# Changing a minibinder against an ArsR/SmtB repressor fold

A tryptophan sits among leucines and tyrosines on one helix of the target, an ArsR/SmtB family transcription factor from Acidobacteriaceae. A 91-residue minibinder lays two helices against this patch and its surroundings. All structures and outcomes here are computed, and none comes from an experiment.

Target sequence: MPGCEGRDALMNSMDELRAVQIARAFCDHTRFLIYKHIAELNEMRCQDICLGTSVCASTVSHHLKVLSESGLIESRREGQGVYYRTVPNSLRAYWRYLRMLESEGRPLRKISTATRRVPPAVQH

Starting binder: GSSELRRLWRLLFALFERILESDDDSEKTFIRFQAFNHAFLFGIAYAYGEIDEDNFRHAEYYLEELAESEEDRELARELLEAMRRLRRERS

In silico complex, binder last:
């Protein structure tokens, strides 16, 4: 296992990825309404979402995929139905990451590094 | 620089708290979320040495809308100022 510093860096990188995915997921008005609808009703099938939002099934299916990939919702099967619900701690993780940024900040990358044409190694 | 980016994060945290604590005004909540999400993405890109013009413009649009509201006026104006200073520092 990596040391404490390596583990902390890995956790921060994963938290950042999750936060960026959540932000992108909320940048679409229809997708936000779908998320809100699921949160209000606790659990919904895709067809119920279509009826409740007046959005066609293929569009709803696309938005559910984006929301699922961001970790904001999850699905389960029951019989032949697929049901969607919000993930209870996803917004708490988003808030925790932002609180870390507020207290610690994120170091700026140097501008000279950004102007170089050498492909970056794994990092910095 | 780094102090202005930290200010951006503090202001975004304050906006996010309002999102979490607001009653169910769907339209205002949506505008706060859009302003927050686009500004957050701009700030992340900035931290990696890039100016995300698309997210800057979207955040500016929604923050200007929030600045019309008495409730969010001061926070929105501070966010706009922070983002505009960061963008200028790179030019």
């Amino acid at each position: 296992m990596p040391g404490c510093e390596g583990r902390d860096a890995l956790m921060n990188s994963m938290d950042e990825l999750r936060a960026v995915q959540i932000a992108r997921a909320f940048c679409d008005h229809t997708r936000f309404l779908i998320y809100k609808h699921i949160a209000e009703l606790n659990e919904m099938r895709c067809q119920d979402i279509c009826l409740g939002t007046s959005v066609c099934a293929s569009t709803v299916s696309h938005h559910l995929k984006v929301l699922s990939e961001s970790g904001l919702i999850e699905s389960r099967r029951e019989g032949q139905g697929v049901y969607y619900r919000t993930v209870p701690n996803s917004l708490r993780a988003y808030w925790r990451y932002l609180r870390m940024l507020e207290s610690e900040g994120r170091p700026l990358r140097k501008i000279s590094t950004a102007t170089r044409r050498v492909p970056p190694a794994v990092q910095h | 620089g780094s102090s202005e980016l930290r200010r951006l994060w503090r202001l975004l945290f304050a906006l996010f708290e309002r999102i979490l604590e607001s009653d169910d005004d769907s339209e205002k909540t949506f505008i706060r979320f859009q302003a927050f999400n686009h500004a957050f993405l701009f700030g992340i890109a900035y931290a990696y040495g890039e100016i995300d013009e698309d997210n800057f413009r979207h955040a500016e649009y929604y923050l200007e809308e929030l600045a019309e509201s008495e409730e969010d006026r001061e926070l929105a104006r501070e966010l706009l100022e922070a983002m505009r200073r960061l963008r200028r520092e790179r030019s």

Each variant is made from, and compared with, the best design so far, called the reference. All changes are in the binder.

## W9->L and F13->W

W9 rests on target L101, and F13 on target W95, L98, R99 and E102. What happens when the first shrinks and the second grows?

The variant ranks far worse and is dropped. The model cannot place it reliably, so lost packing at 9 and crowding at 13 are only possibilities.

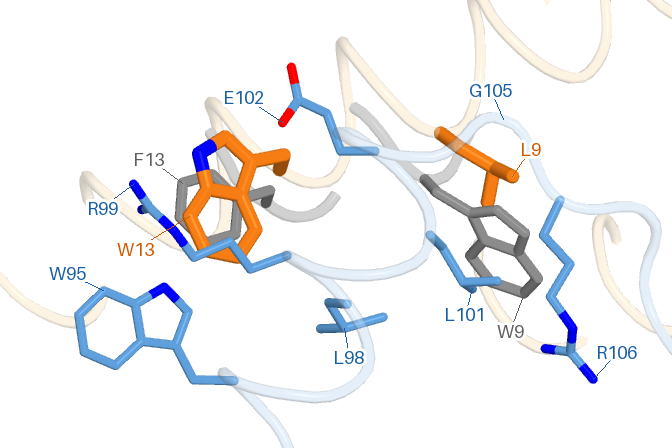
F13->W and W9->L near target W95, L98 and L101, with old side chains gray, new ones orange and target residues blue. The close-ups each come from a single predicted structure, whose polar contacts are dashed; the text follows the consensus of the predictions, so the two can differ.

## F13->A and N37->S

F13 covers target W95 and its neighbours, while N37 touches target A23 and hydrogen-bonds to Y94. How do smaller residues fare?

They are expected to enhance affinity, and this becomes the reference. A13 only grazes its old partners, S37 keeps just the A23 contact, and binder F16 gains target L91. Less bulk may let the helices settle, though neither change can be credited alone.

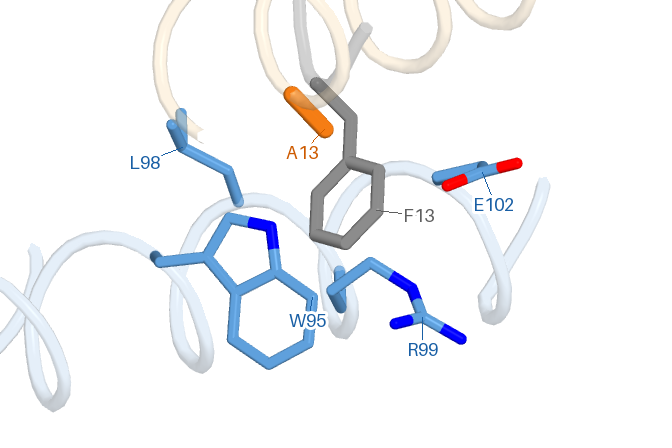
F13->A beside target W95, L98, R99 and E102.

## W9->Q and F40->V

W9 lies against target L101 and E102, and F40 against target A19, V20, A23, Y97 and L98. What follows from replacing both rings?

Binding becomes far less likely, by the model, and the reference stays. No dependable pose emerges. Both changes remove much nonpolar surface, a plausible cause.

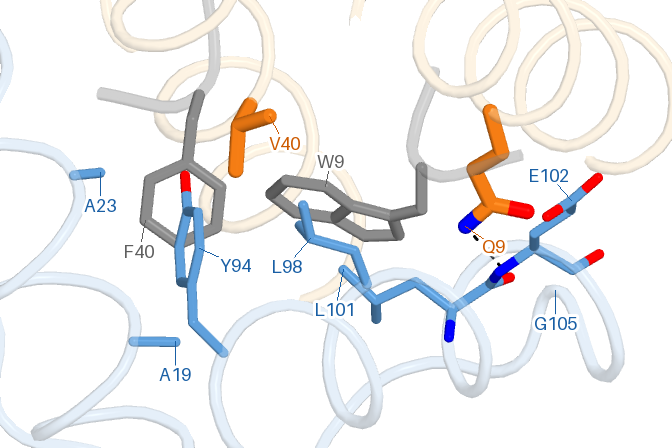
F40->V and W9->Q near target A19, A23, L98 and L101.

## A13->R and Q34->R

A13 brushes target W95, L98, R99 and E102. Q34 touches target C27 and hydrogen-bonds to the F26 backbone. What do two arginines bring?

The pair ranks worse and is discarded. R13 forms a salt bridge with target E102, and R34 bonds to the target C27 backbone. These gains may not repay the cost of confining long, charged side chains.

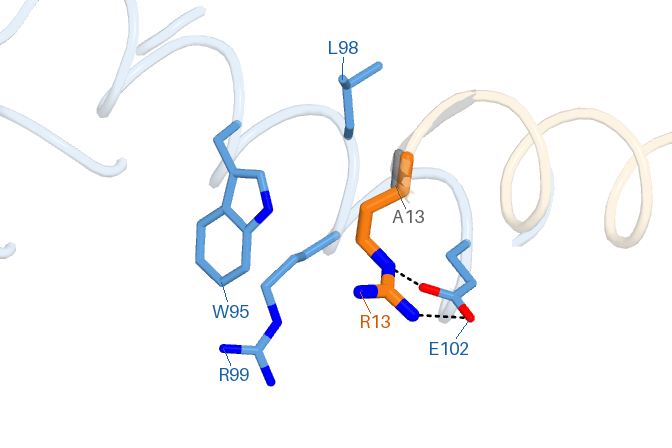
A13->R beside target W95, L98, R99 and E102.

## R6->Q, F16->R, F33->L and L41->E

On the target, R6 touches G105; F16 meets L91, Y94, W95 and L98; F33 meets F26 and F32; and L41 covers V20, A23 and R24. How does a more polar face perform?

It is expected to reduce affinity greatly and is rejected. Q6 gains backbone hydrogen bonds and L33 keeps its partners. R16 and E41 form salt bridges with target E102 and R24 but give up most of the old packing, probably a poor trade.

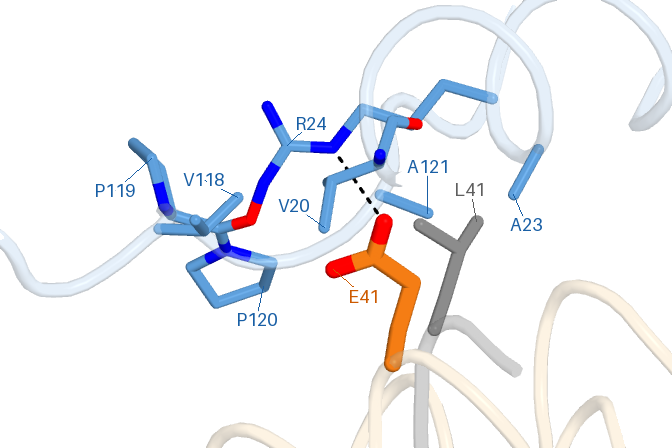
L41->E beside target V20, A23 and R24.

## L12->A, E21->G, S37->D and A45->R

L12 skims target L98, S37 touches target A23, and E21 and A45 have no lasting target contact. How much do these positions matter?

Together the changes rank far worse, leaving the reference in place. There is no trustworthy pose. D37 might bury a charge, or glycine might loosen the first helix.

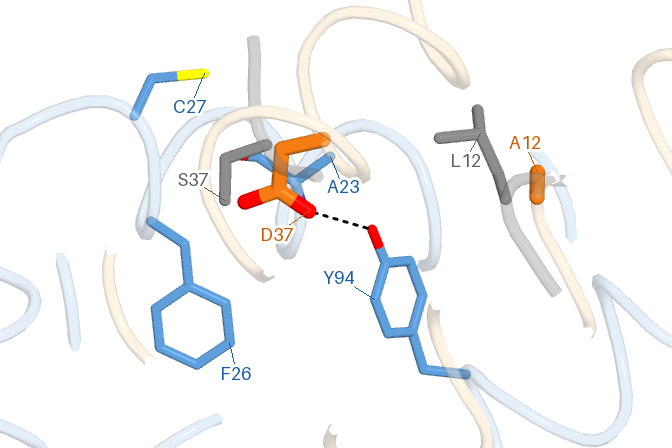
S37->D and L12->A with target A23, F26, C27 and Y94.

## W9->D and L20->H

W9 contacts target L101 and E102, and L20 contacts target L91 and W95. Can polar residues serve here?

By the model, this variant is far less likely to bind, so it is set aside. Its placement is uncertain, but aspartate would plausibly cover target L101 poorly and repel E102.

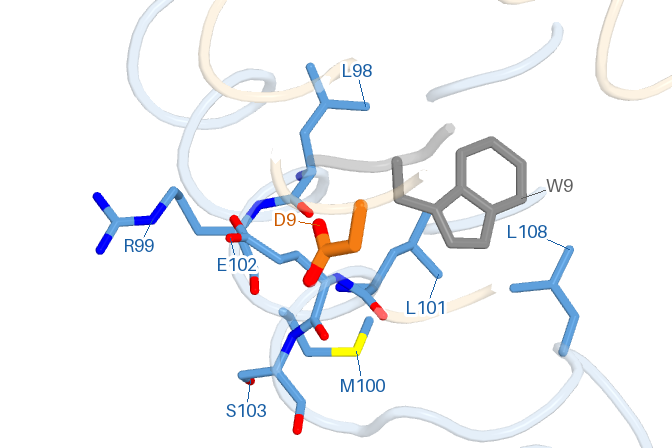
W9->D near target L101 and E102, with the variant laid onto the earlier design's pose.

## F33->W, F40->R, I44->M and D52->E

F33 meets target F26 and F32, F40 nestles between target A23 and L98, and I44 touches target V20. Loop residue D52 has no steady partner. What comes of longer or bulkier side chains?

The result ranks far worse and is abandoned. No reliable pose is found. Arginine in the nonpolar pocket around 40 is a likely culprit, though not an isolated one.

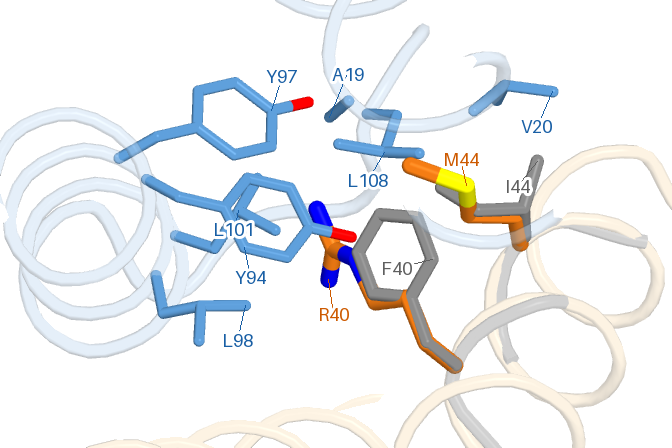
F40->R and I44->M near target A19, V20, Y97 and L98, laid onto the earlier design's pose.

## W9->F and S26->D

W9 leans on target L101 and E102, while S26 hardly reaches target K36. What do a smaller ring and an acid do?

Predicted affinity is about unchanged, so the reference stands. F9 still covers target L101. D26 pairs with target K36 but sits near E40, so attraction and repulsion may cancel.

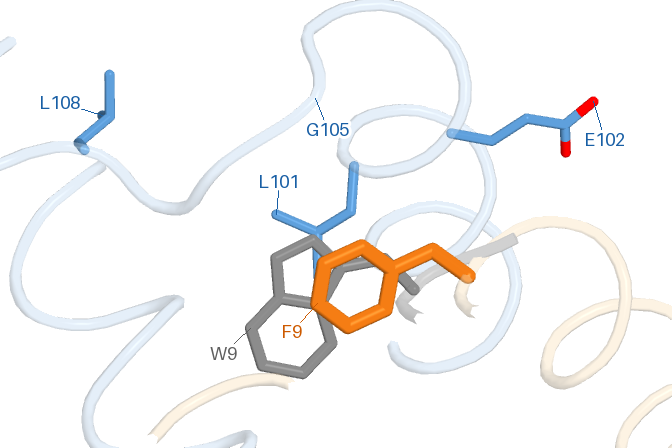
W9->F beside target L101 and E102.

## L20->Y, F30->I, Y48->D and D52->P

L20 touches target L91 and W95, and F30 target H29 and F32. Y48 hydrogen-bonds to target E16 and touches R109, while D52 has no regular contact. How does this set compare?

It ranks worse and is not kept. D48 gains salt bridges with target R106 and R109, and I30 adds target L33. However, Y20 loses its hold and binder F16 leaves target L91, losses that may outweigh the gains.

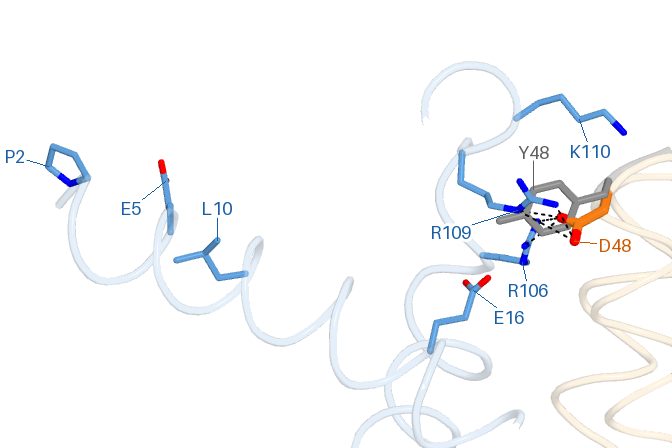
Y48->D with target E16, R106 and R109.

## E17->I and F30->H

E17 rests against target W95, and F30 against target H29 and F32. What if polar and nonpolar character trade places?

The model makes binding less likely, and the reference holds. H30 keeps both partners and hydrogen-bonds to target H29, while I17 scarcely reaches target W95. Histidine may suit target F32 less well than a nonpolar ring does.

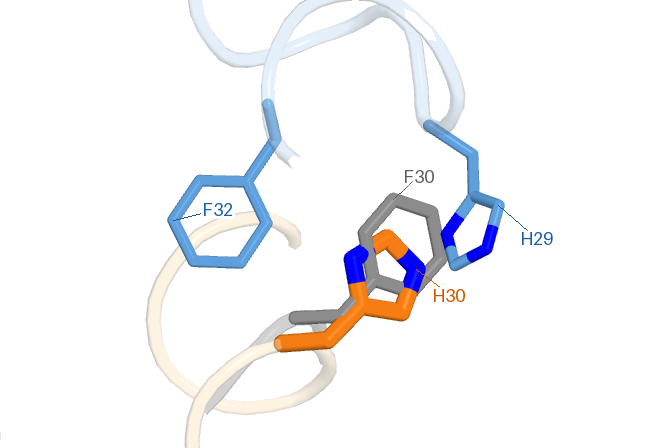
F30->H beside target H29 and F32.

## F33->M and R90->L

F33 sits against target F26 and F32, and R90, on the fourth helix, makes no steady target contact. What is the effect of two aliphatic replacements?

The variant ranks better and becomes the reference. M33 has the same partners and L90 still has none, so the contacts leave the gain unexplained. Flexible methionine may fit the two rings more easily.

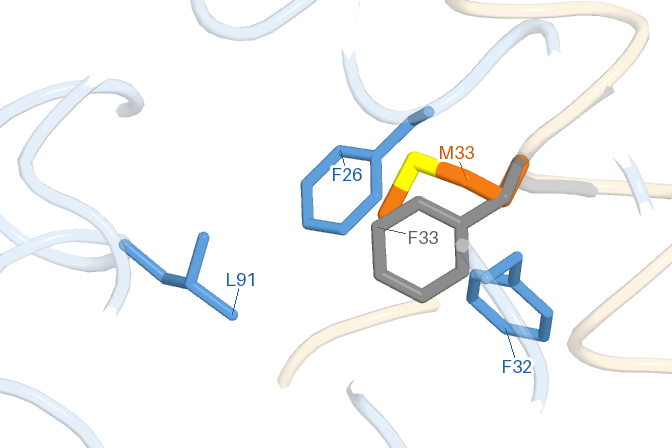
F33->M with target F26, F32 and L91.

## E17->F, Q34->F, F36->Y and A47->K

On the target, E17 touches W95, Q34 meets F26 and C27, F36 meets Y94 and L98, and A47 grazes R106. How does added bulk fare?

Reduced affinity is expected, so these changes are dropped. F17 keeps target W95, F34 spans target F26 to H29, Y36 hydrogen-bonds to target Y94, and K47 pairs with target E16. The binder also shifts, perhaps displaced by the larger side chains.

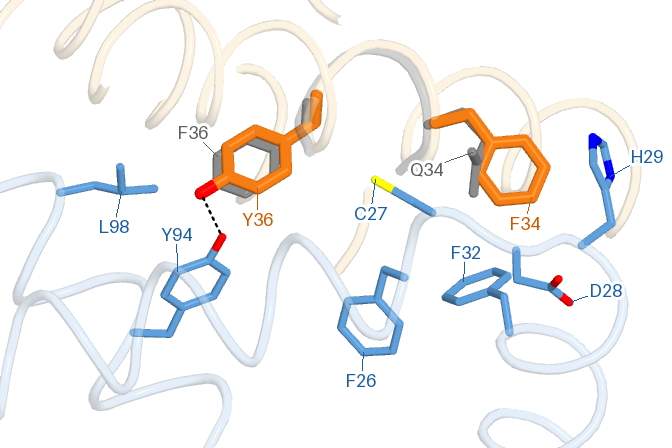
Q34->F and F36->Y near target F26, C27, H29, Y94 and L98.

## S2->R, S26->R, Q34->A and F36->V

S2 and S26 have no steady partners in the reference. Q34 meets target F26 and C27, and F36 target Y94 and L98. What happens when two positions lengthen and two shorten?

This variant is more likely to bind, by the model, and takes over as the reference. R26 touches target L33 and forms a salt bridge with E40, while R2 stays free. A34 and V36 make only light contact, and binder E27 and T29 gain target H29 and F32, respectively. The salt bridge and the extra room may both contribute.

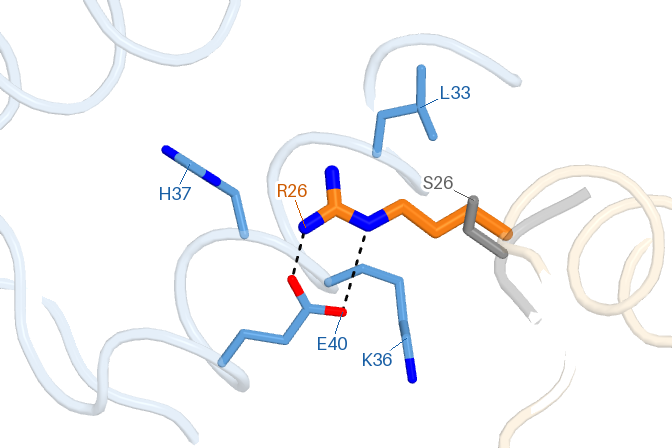
S26->R beside target L33, K36, H37 and E40.

## L20->P and A34->Y

L20 lies on target L91 and W95, and A34 just reaches target F26. What do proline and tyrosine do here?

They rank far worse and are discarded. Y34 presses on target F26, P20 loses contact, and the binder moves. Proline may distort the first helix, and tyrosine may crowd the second.

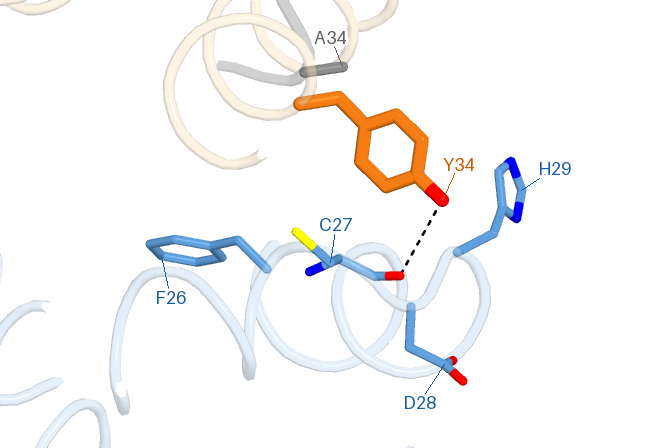
A34->Y beside target F26, C27, D28 and H29.

## W9->F and A13->V

W9 touches target L101 and E102. A13 touches target R99 and has a backbone hydrogen bond to W95. Do modest size changes register?

The variant ranks about level, and the reference is retained. F9 keeps both partners and V13 touches target L98 and R99, suggesting that both positions have some leeway.

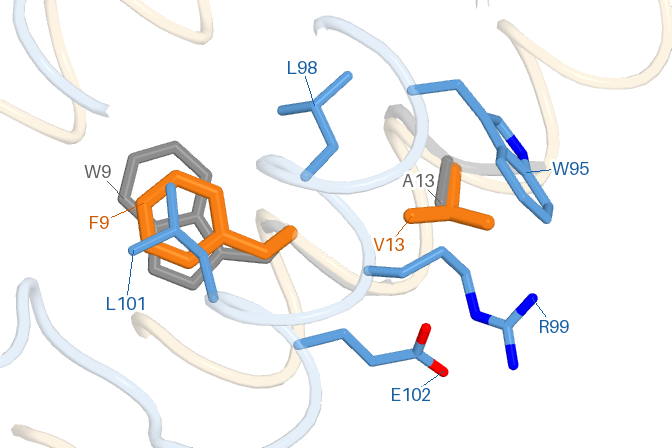
A13->V and W9->F near target W95, L98, R99, L101 and E102.

## R10->A and E17->V

R10 leans on target E102, while E17 touches target W95 and forms a salt bridge with R99. What does removing both charges do?

Little change in affinity is expected, and the reference remains. A10 and V17 still touch target E102 and W95, respectively. The lost salt bridge apparently matters little in this combination.

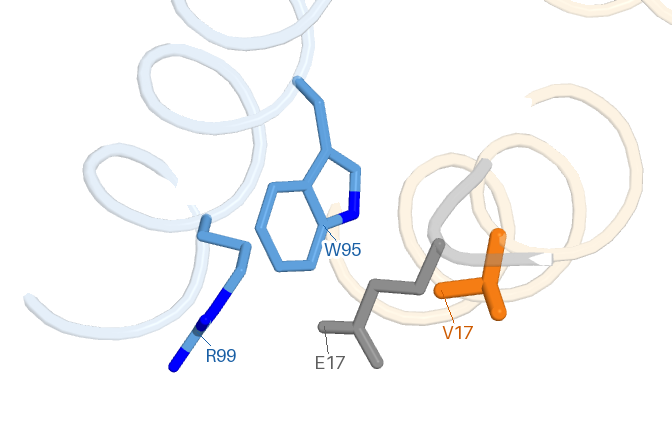
E17->V beside target W95 and R99.

## The resulting design

The best design carries S2->R, F13->A, S26->R, F33->M, Q34->A, F36->V, N37->S and R90->L. It ranks far better than the start, and its interface is predicted with confidence.

Final binder: GRSELRRLWRLLAALFERILESDDDREKTFIRMAAVSHAFLFGIAYAYGEIDEDNFRHAEYYLEELAESEEDRELARELLEAMRRLRRELS

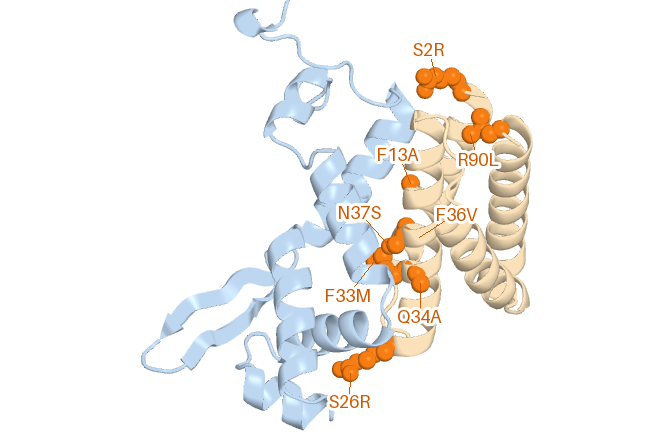
The whole final complex, target pale blue and binder pale orange, with side chains that differ from the start as orange spheres.

## What this target wants

The predictions favor a largely nonpolar interface, though changes always came in groups, so preferences at single positions are inferences. The first helix does best with an aromatic ring at 9 against target L101, and with F16 and L20 around target L91 and W95. On the second, F40 and L41 cover target V20 and A23, while F30 and M33 meet target F32.

Between these contacts, small residues are favored: alanine or valine at 13, alanine at 34, valine at 36 and serine at 37. Polar contacts suit the edges, where R26 reaches target E40 and Y48 reaches target E16.

The predictions disfavor charges at 9, 16, 37, 40 and 41, bulk at 13 and 34, and proline at 20. Variants that trade nonpolar packing for salt bridges rank worse.